Designing a minibinder against plant Mediator subunit 18

The target is Mediator of RNA polymerase II transcription subunit 18, from Embryophyta.

Target sequence: MECIVQGILETQYVDALEVLLQGLCGGLRETLKVHEFYLKSGNNMGSVSSELNLCCSLSGPQPVWTVRHVGGPMRGAASDQLSALVRSIFEADISNNGLRFLYALGYKLDYEILRTGFSFCFQRVVPITVKVSCICRLPKLHAIDEAVPVTPTLYLVEVFAPASADNYAEVVAAISSFAEFLAPLLHLSKPGVFTGVVPTAATAAASLISRAALK

Starting binder: AEKTIRILAEVSKNISSARERKSARRGYRRAVREKYGRGNEELMRLFDRIFDESEREAEERERRAQ

Here is the predicted structure of the unmutated complex.
């Protein structure tokens, strides 16, 4: 499981956030450059899970491929009171043939994005990761060198940590305490969960940004 | 670089604990030096001037709140 909060930040403040995170965190700054594929099950797959994410990290010397499934939010009245979203997550490394393999299984590409930016890991009670990224759409299929920011003036900030059924409340509290150090520069809140029709990368990023846009 | 320092000072003013503000300032000072290059003493003097002013403003606000 994973606990997460999200916020947005105007591009002019990204350097300040980076310096702030560098000053607070004992960990190293890592570069983010990730080509992400959002896949849906095809009509002939029946009851198989309808959505998978395939991620190709390009920040290191060699591409690293992972497959990712994000489950629904933890349910119940207690979870509704939490200041962060608690959700199931599955991640696994996969070969560079992952996309072909998923197509052979009947998955179809819904959309793709490029995420660029940086991350920090903050070690307190639990390892908290902060990702600061620009979300880009790909006008030409698979052409990451032609990527265009969905919102050129805004960055997405994600703060998340791993959790279990036994400790998720403690993890949520740790995330909330960490988020206070980022105020007033950045407001972090529980992300919404979409169901039904999956929007384009541009629409998905815009909906997150429009919900939390503050100066 | 000056804009970044001023933003950091504004964020720091909202930390209610003087101890936490001083700790944050030390971390920010190190990060600014690392990001904008060692040996830029004029920038570091600017950092100190901006943060000294910010700390005086925070102390004045605390006195008025009491």
């Amino acid at each position: 499981m994973e606990c997460i909060v999200q916020g947005i930040l105007e591009t002019q403040y990204v350097d300040a956030l980076e310096v702030l995170l560098q000053g607070l965190c004992g960990g190293l700054r890592e570069t983010l450059k990730v080509h992400e594929f959002y896949l849906k099950s095809g009509n002939n797959m029946g009851s198989v899970s309808s959505e998978l994410n395939l991620c190709c990290s390009l920040s290191g010397p060699q591409p690293v491929w992972t497959v990712r499934h994000v489950g629904g939010p933890m349910r119940g009245a207690a979870s509704d009171q939490l200041s962060a979203l608690v959700r199931s997550i599955f991640e696994a490394d996969i070969s560079n043939n992952g996309l072909r393999f998923l197509y052979a299984l009947g998955y179809k590409l819904d959309y793709e994005i490029l995420r660029t930016g940086f991350s920090f890991c903050f070690q307190r009670v639990v390892p908290i990761t902060v990702k600061v990224s620009c979300i880009c759409r790909l006008p030409k299929l698979h052409a990451i060198d032609e990527a265009v920011p969905v919102t050129p003036t805004l960055y997405l900030v994600e703060v998340f940590a791993p959790a279990s059924a036994d400790n998720y409340a403690e993890v949520v509290a740790a995330i909330s305490s960490f988020a206070e150090f980022l105020a007033p520069l950045l407001h972090l809140s529980k992300p919404g969960v979409f169901t039904g029709v999956v929007p384009t990368a541009a629409t998905a990023a815009a909906s997150l940004i429009s919900r939390a846009a503050l100066k | 670089a000056e804009k970044t320092i001023r933003i950091l000072a504004e964020v720091s003013k909202n930390i209610s604990s003087a101890r936490e503000r001083k700790s944050a300032r030390r971390g920010y000072r190190r990060a600014v030096r690392e990001k904008y290059g060692r040996g830029n003493e004029e920038l570091m003097r600017l950092f100190d001037r901006i943060f000294d002013e910010s700390e005086r403003e925070a102390e004045e606000r605390e006195r008025r709140a009491q």

Every structure and outcome here comes from comparing computed predictions, not from measurement.

Problem 1. Binder T4, in the first helix, rests on target A16 and V19, while binder K22 and A24 have no lasting target contact. Does T4V/K22A/A24N give better predicted affinity than the starting baseline?

Solution. No, predicted affinity is poorer, so the baseline stays. The variant has no reliable pose, leaving no contacts to explain the loss.

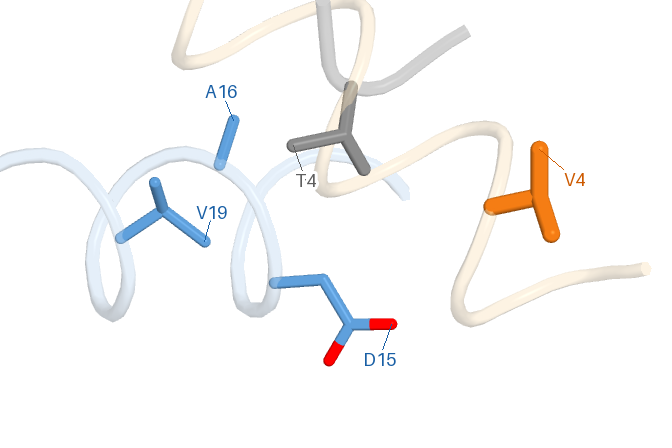
T4V, overlaid on the baseline pose, with the old side chain gray, the new one orange, and target D15, A16 and V19 blue. Here and below, any dashes link polar atoms that lie close in one sampled model; the text counts only contacts that most of the models share.

Problem 2. Binder T4 lies against target A16 and V19; binder E20 and N40 lack steady partners. After T4V/E20I/N40D, does predicted binding go down?

Solution. Yes, it goes down, and the placement is uncertain. Both steps so far swap threonine's hydroxyl for a methyl group, which casts suspicion on T4V without isolating it.

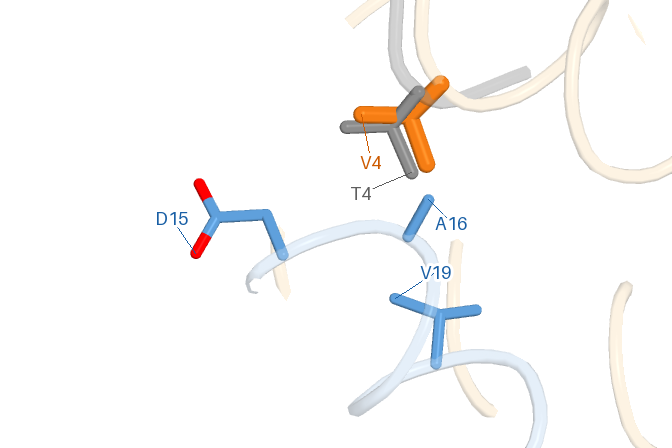
T4V beside target D15, A16 and V19.

Problem 3. Binder K3 hydrogen-bonds to target Q12, while R19 and A24 in the binder's second helix make no consistent contact. Is K3M/R19E/A24N a help, a hindrance, or neither for predicted binding?

Solution. A help, and this becomes the baseline. Binder M3 now lies against target Y13, binder N24 reaches target L24, and binder E19 stays unengaged. Flexible, nonpolar methionine suits an aromatic ring, and asparagine reaches farther than alanine, so either may contribute.

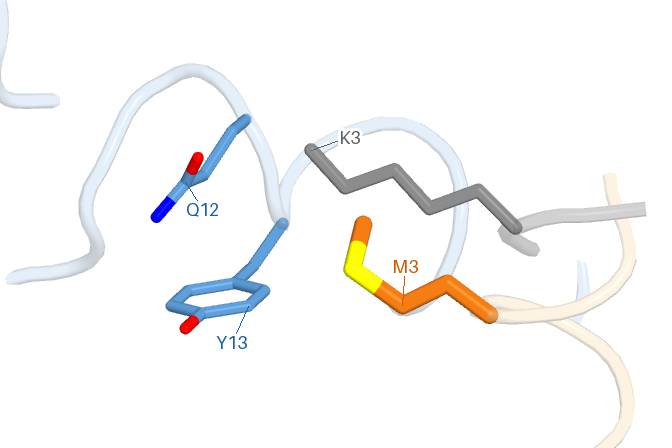
K3M with target Q12 and Y13.

Problem 4. Binder N24 meets target L24, and binder E10 and G27 graze target P184 and G23, respectively. Would you expect E10Y/N24L/G27S to loosen the hold?

Solution. Yes, the predicted hold loosens greatly, with no dependable pose. One possibility is that serine crowds the spot where the binder's glycine approaches the target's.

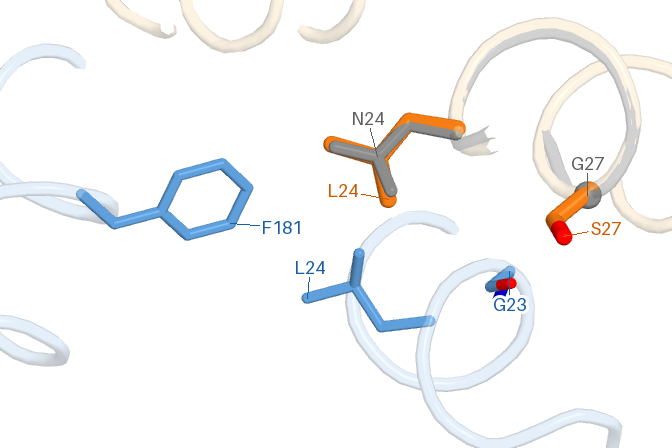
N24L/G27S on the baseline pose, near target G23, L24 and F181.

Problem 5. Binder I7 touches target Y13, A16 and L185. Binder N24 and Y28 share target L24, and the tyrosine also covers target L20. Estimate whether I7F/N24S/Y28L improves, impairs, or maintains binding.

Solution. It likely impairs binding, by the prediction. Binder F7 loses target A16, and binder S24 only skims target L24. Binder L28 keeps both leucines and adds target G23, and binder Y36 gains a hydrogen bond to target D15. Poorer fit at positions 7 and 24 may outweigh those additions.

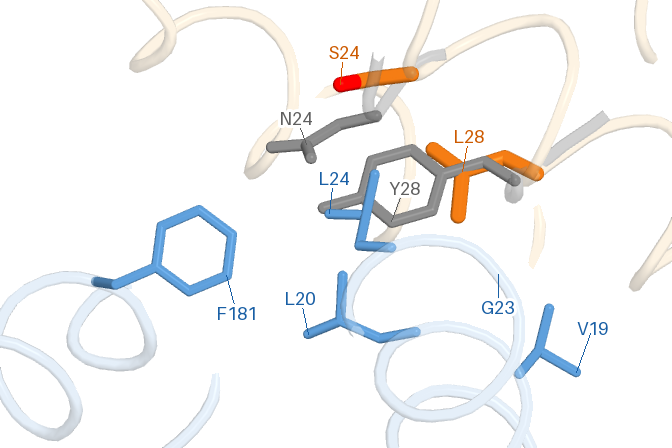
Y28L/N24S among target V19, L20, G23, L24 and F181.

Problem 6. Binder G27 brushes target G23, and binder A31 sits against target Q22. Binder K35 lies along target D15 and V19, forming salt bridges with target D15 and E18. Does G27K/A31R/K35S give better predicted affinity than the baseline?

Solution. No, predicted affinity is far poorer, and the binder cannot be placed reliably. Serine cannot replace lysine's charge beside the target's acids, and long side chains may not fit where glycine and alanine sit.

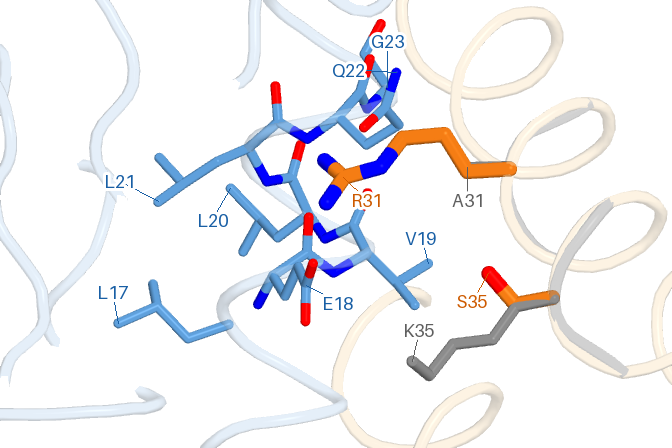
A31R/K35S on the baseline pose, with target L17 through G23.

Problem 7. Binder V11 contacts target L20, binder G27 just reaches target G23, and binder Y28 spans target L20 and L24. Does predicted binding fall after V11G/G27Q/Y28F?

Solution. Yes, it falls sharply, with no convincing pose. Glycine at position 11 removes a nonpolar side chain and may destabilize the helix, though a larger residue at 27 or the lost tyrosine hydroxyl could also matter.

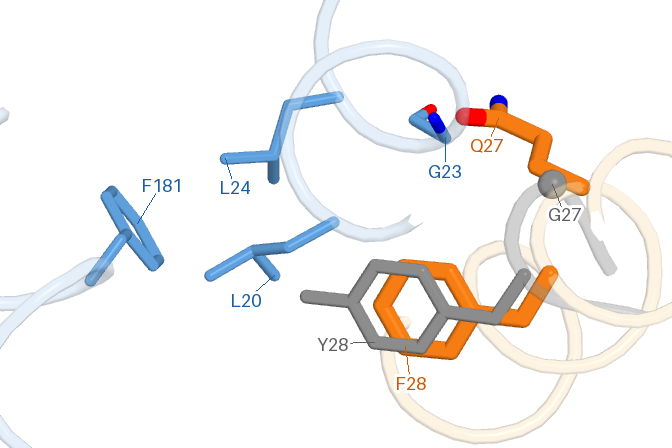
Y28F/G27Q near target L20, G23, L24 and F181.

Problem 8. Binder E20 lightly touches target R124. The binder's loop residue S16 and third-helix F51 have no steady target partner. What is your verdict on S16P/E20I/F51M: help, hindrance, or neither?

Solution. A large help to predicted binding, and all three changes are carried forward. Binder I20 settles against target F181, while binder P16 and M51 remain unengaged. A nonpolar side chain meeting an aromatic ring is a plausible cause, but the other changes could help by shaping the fold. E20I also appears in the unsuccessful second step, so its company seems to matter.

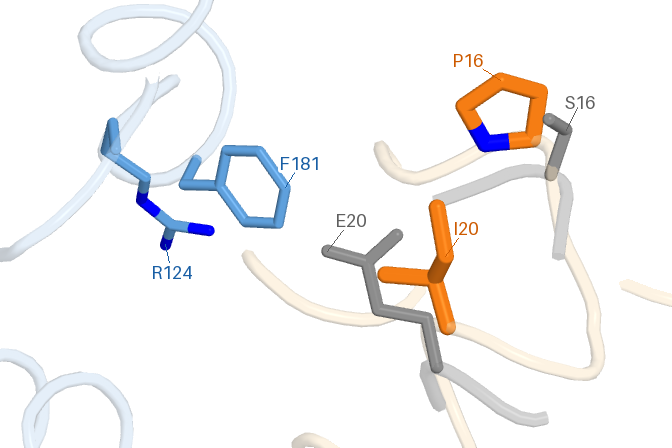
E20I/S16P with target R124 and F181.

Problem 9. In the new baseline, binder M3 rests on target Y13, binder N14 skims target E180, A183 and P184, and binder R26 has no regular contact. Would you expect M3K/N14E/R26E to loosen the hold?

Solution. Yes, the modelled hold is much looser, and no clear pose emerges. Restoring lysine may forfeit the packing against target Y13, and binder E14 could be repelled by target E180.

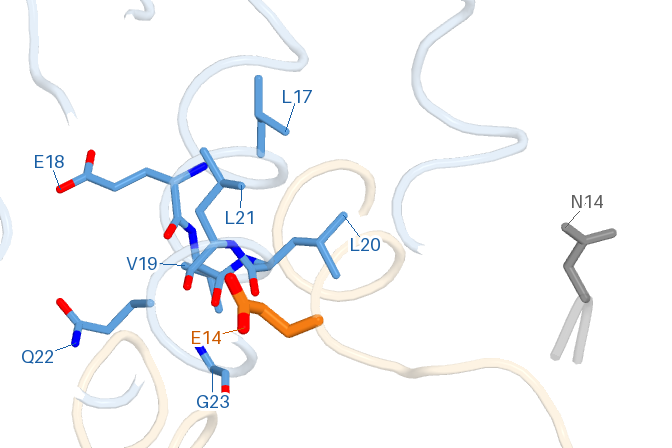
N14E on the baseline pose, with target L17 through G23.

Problem 10. Binder M3 meets target Y13, binder T4 meets target A16 and V19, and binder N24 meets target L24. Is M3F/T4V/N24K likely to improve, impair, or maintain binding?

Solution. It is predicted to impair binding severely. Without a trustworthy pose the cause is open, though a rigid ring at position 3 or a charge beside the target's leucine could fit poorly.

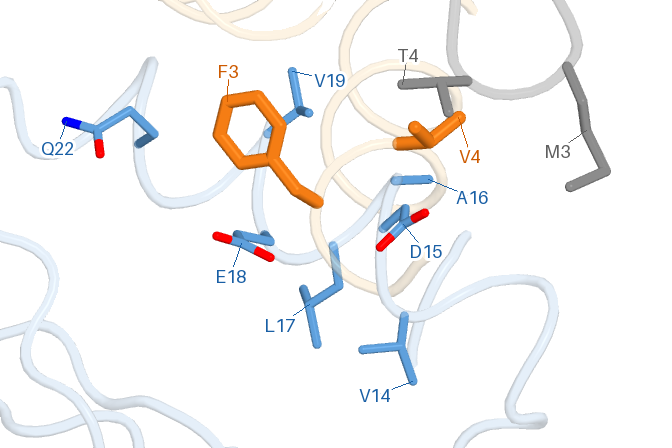
T4V/M3F on the baseline pose, beside target V14 through V19 and Q22.

Problem 11. Binder N14 grazes target E180, A183 and P184, binder N24 touches target L24, and binder R30 has no stable partner. Does N14E/N24K/R30K raise predicted affinity above the baseline's?

Solution. No, predicted affinity is much poorer, and the placement is unresolved. R30K conserves charge, so the newly charged positions 14 and 24 are likelier culprits.

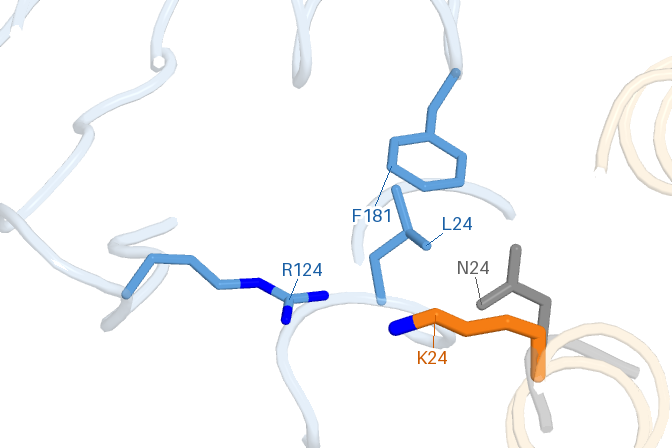
N24K near target L24, R124 and F181.

Problem 12. Binder I20 lies on target F181, binder Y28 covers target L20, G23 and L24, and binder A31 abuts target V19 and Q22. With I20F/Y28S/A31G, does predicted binding go down?

Solution. Yes, steeply, and no reliable complex is found. Serine and glycine strip packing surface from the second helix, which probably hurts, while the effect of the added phenylalanine cannot be separated.

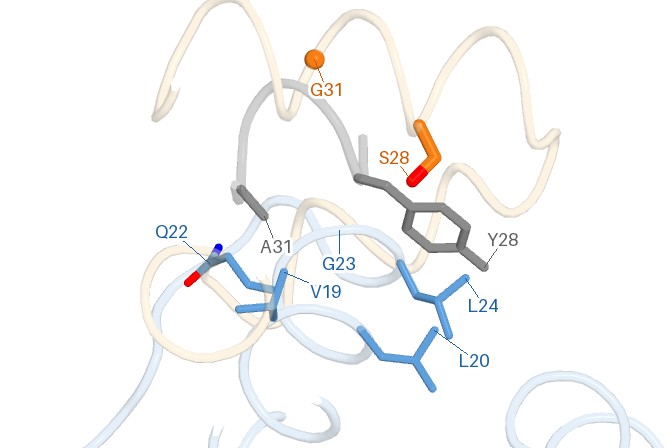
Y28S/A31G on the baseline pose, facing target V19, L20, Q22, G23 and L24.

Problem 13. Binder T4 contacts target A16 and V19, binder S17 has no lasting contact, and binder I20 contacts target F181. Is T4V/S17D/I20E a help, a hindrance, or neither?

Solution. A major hindrance to predicted binding. Binder V4 keeps threonine's partners and binder D17 stays unengaged, while binder E20 still touches target F181 and forms a salt bridge with target R124. The contacts alone do not explain the loss. Perhaps the bridge cannot repay the cost of drawing a charge out of water beside an aromatic ring.

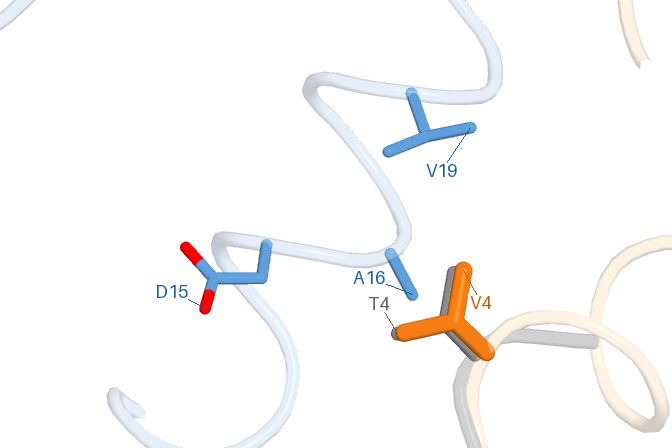
T4V against target D15, A16 and V19.

Problem 14. Binder T4 sits on target A16 and V19, binder N24 sits on target L24, and binder Y36 brushes target D15 and V19. Should T4R/N24F/Y36L loosen the hold?

Solution. Yes, the predicted hold loosens greatly, leaving the pose in doubt. Arginine and phenylalanine may be too bulky for positions where smaller residues already reach the target.

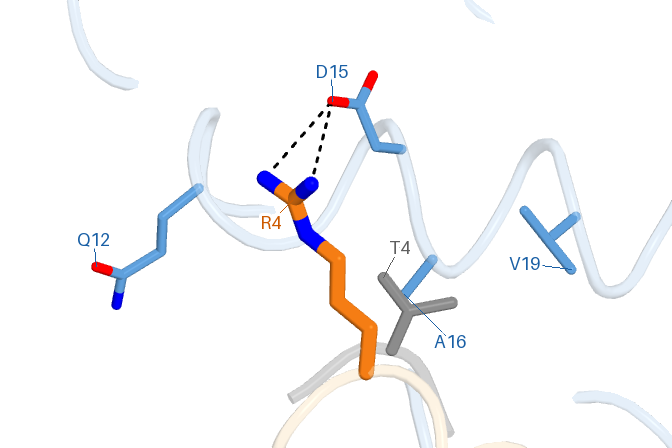
T4R with target Q12, D15, A16 and V19.

Problem 15. Binder I7 nestles among target Y13, A16 and L185, binder V11 meets target L20, and binder Y36 skims target D15 and V19. Estimate whether I7M/V11I/Y36N improves, impairs, or maintains binding.

Solution. It is expected to impair binding heavily, and no firm pose results. Positions 7 and 11 stay nonpolar, so their exact shape may matter, although losing the ring at 36 is another possible cause.

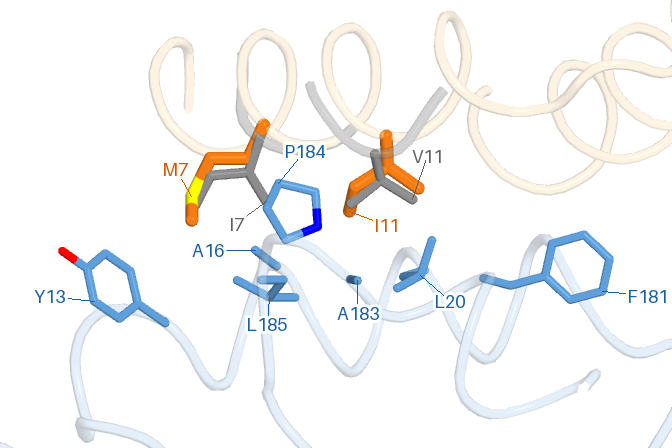
V11I/I7M among target Y13, A16, L20, F181, A183, P184 and L185.

Problem 16. Binder T4 touches target A16 and V19, while the binder's loop residue I15 and helical I20 both touch target F181. Does T4Y/I15W/I20F give better predicted affinity than the baseline?

Solution. No, predicted affinity is far poorer, with no credible placement. Three large aromatic side chains may overfill spaces that the smaller branched ones fit.

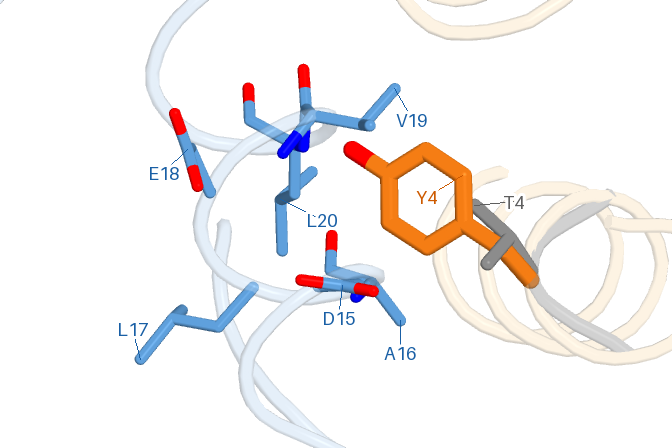
T4Y on the baseline pose, alongside target D15 through L20.

The best design is the baseline from step 8, carrying K3M/R19E/A24N and S16P/E20I/F51M. It is predicted to bind far better than the start, with a confidently modelled interface.

Final binder: AEMTIRILAEVSKNIPSAEIRKSNRRGYRRAVREKYGRGNEELMRLFDRIMDESEREAEERERRAQ

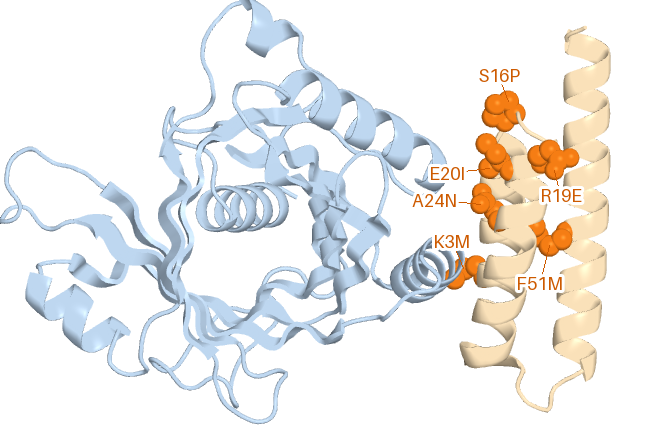
The final complex, with the target pale blue, the binder pale orange, and side chains that differ from the start as orange spheres.

The predictions favor a closely fitted, mostly nonpolar face. On the binder's first helix, that means flexible M3 against target Y13, small T4 against target A16 and V19, branched I7 among target Y13, A16 and L185, and aliphatic L8 and V11 against target L20. Binder I15 and I20 supply branched, nonpolar partners for target F181.

Along the rest of the binder's second helix, they favor neutral, modestly sized N24 at target L24, aromatic Y28 across target L20, G23 and L24, and small residues at 27 and 31. Binder K35 provides a positive charge for target D15 and E18.

They disfavor designs that replace binder T4, put charges at 14, 20 or 24, enlarge G27, trim Y28 or K35, or add bulky rings where smaller residues already pack. Because every step makes three changes together, these preferences are inferences from combinations, and none is established for a single change.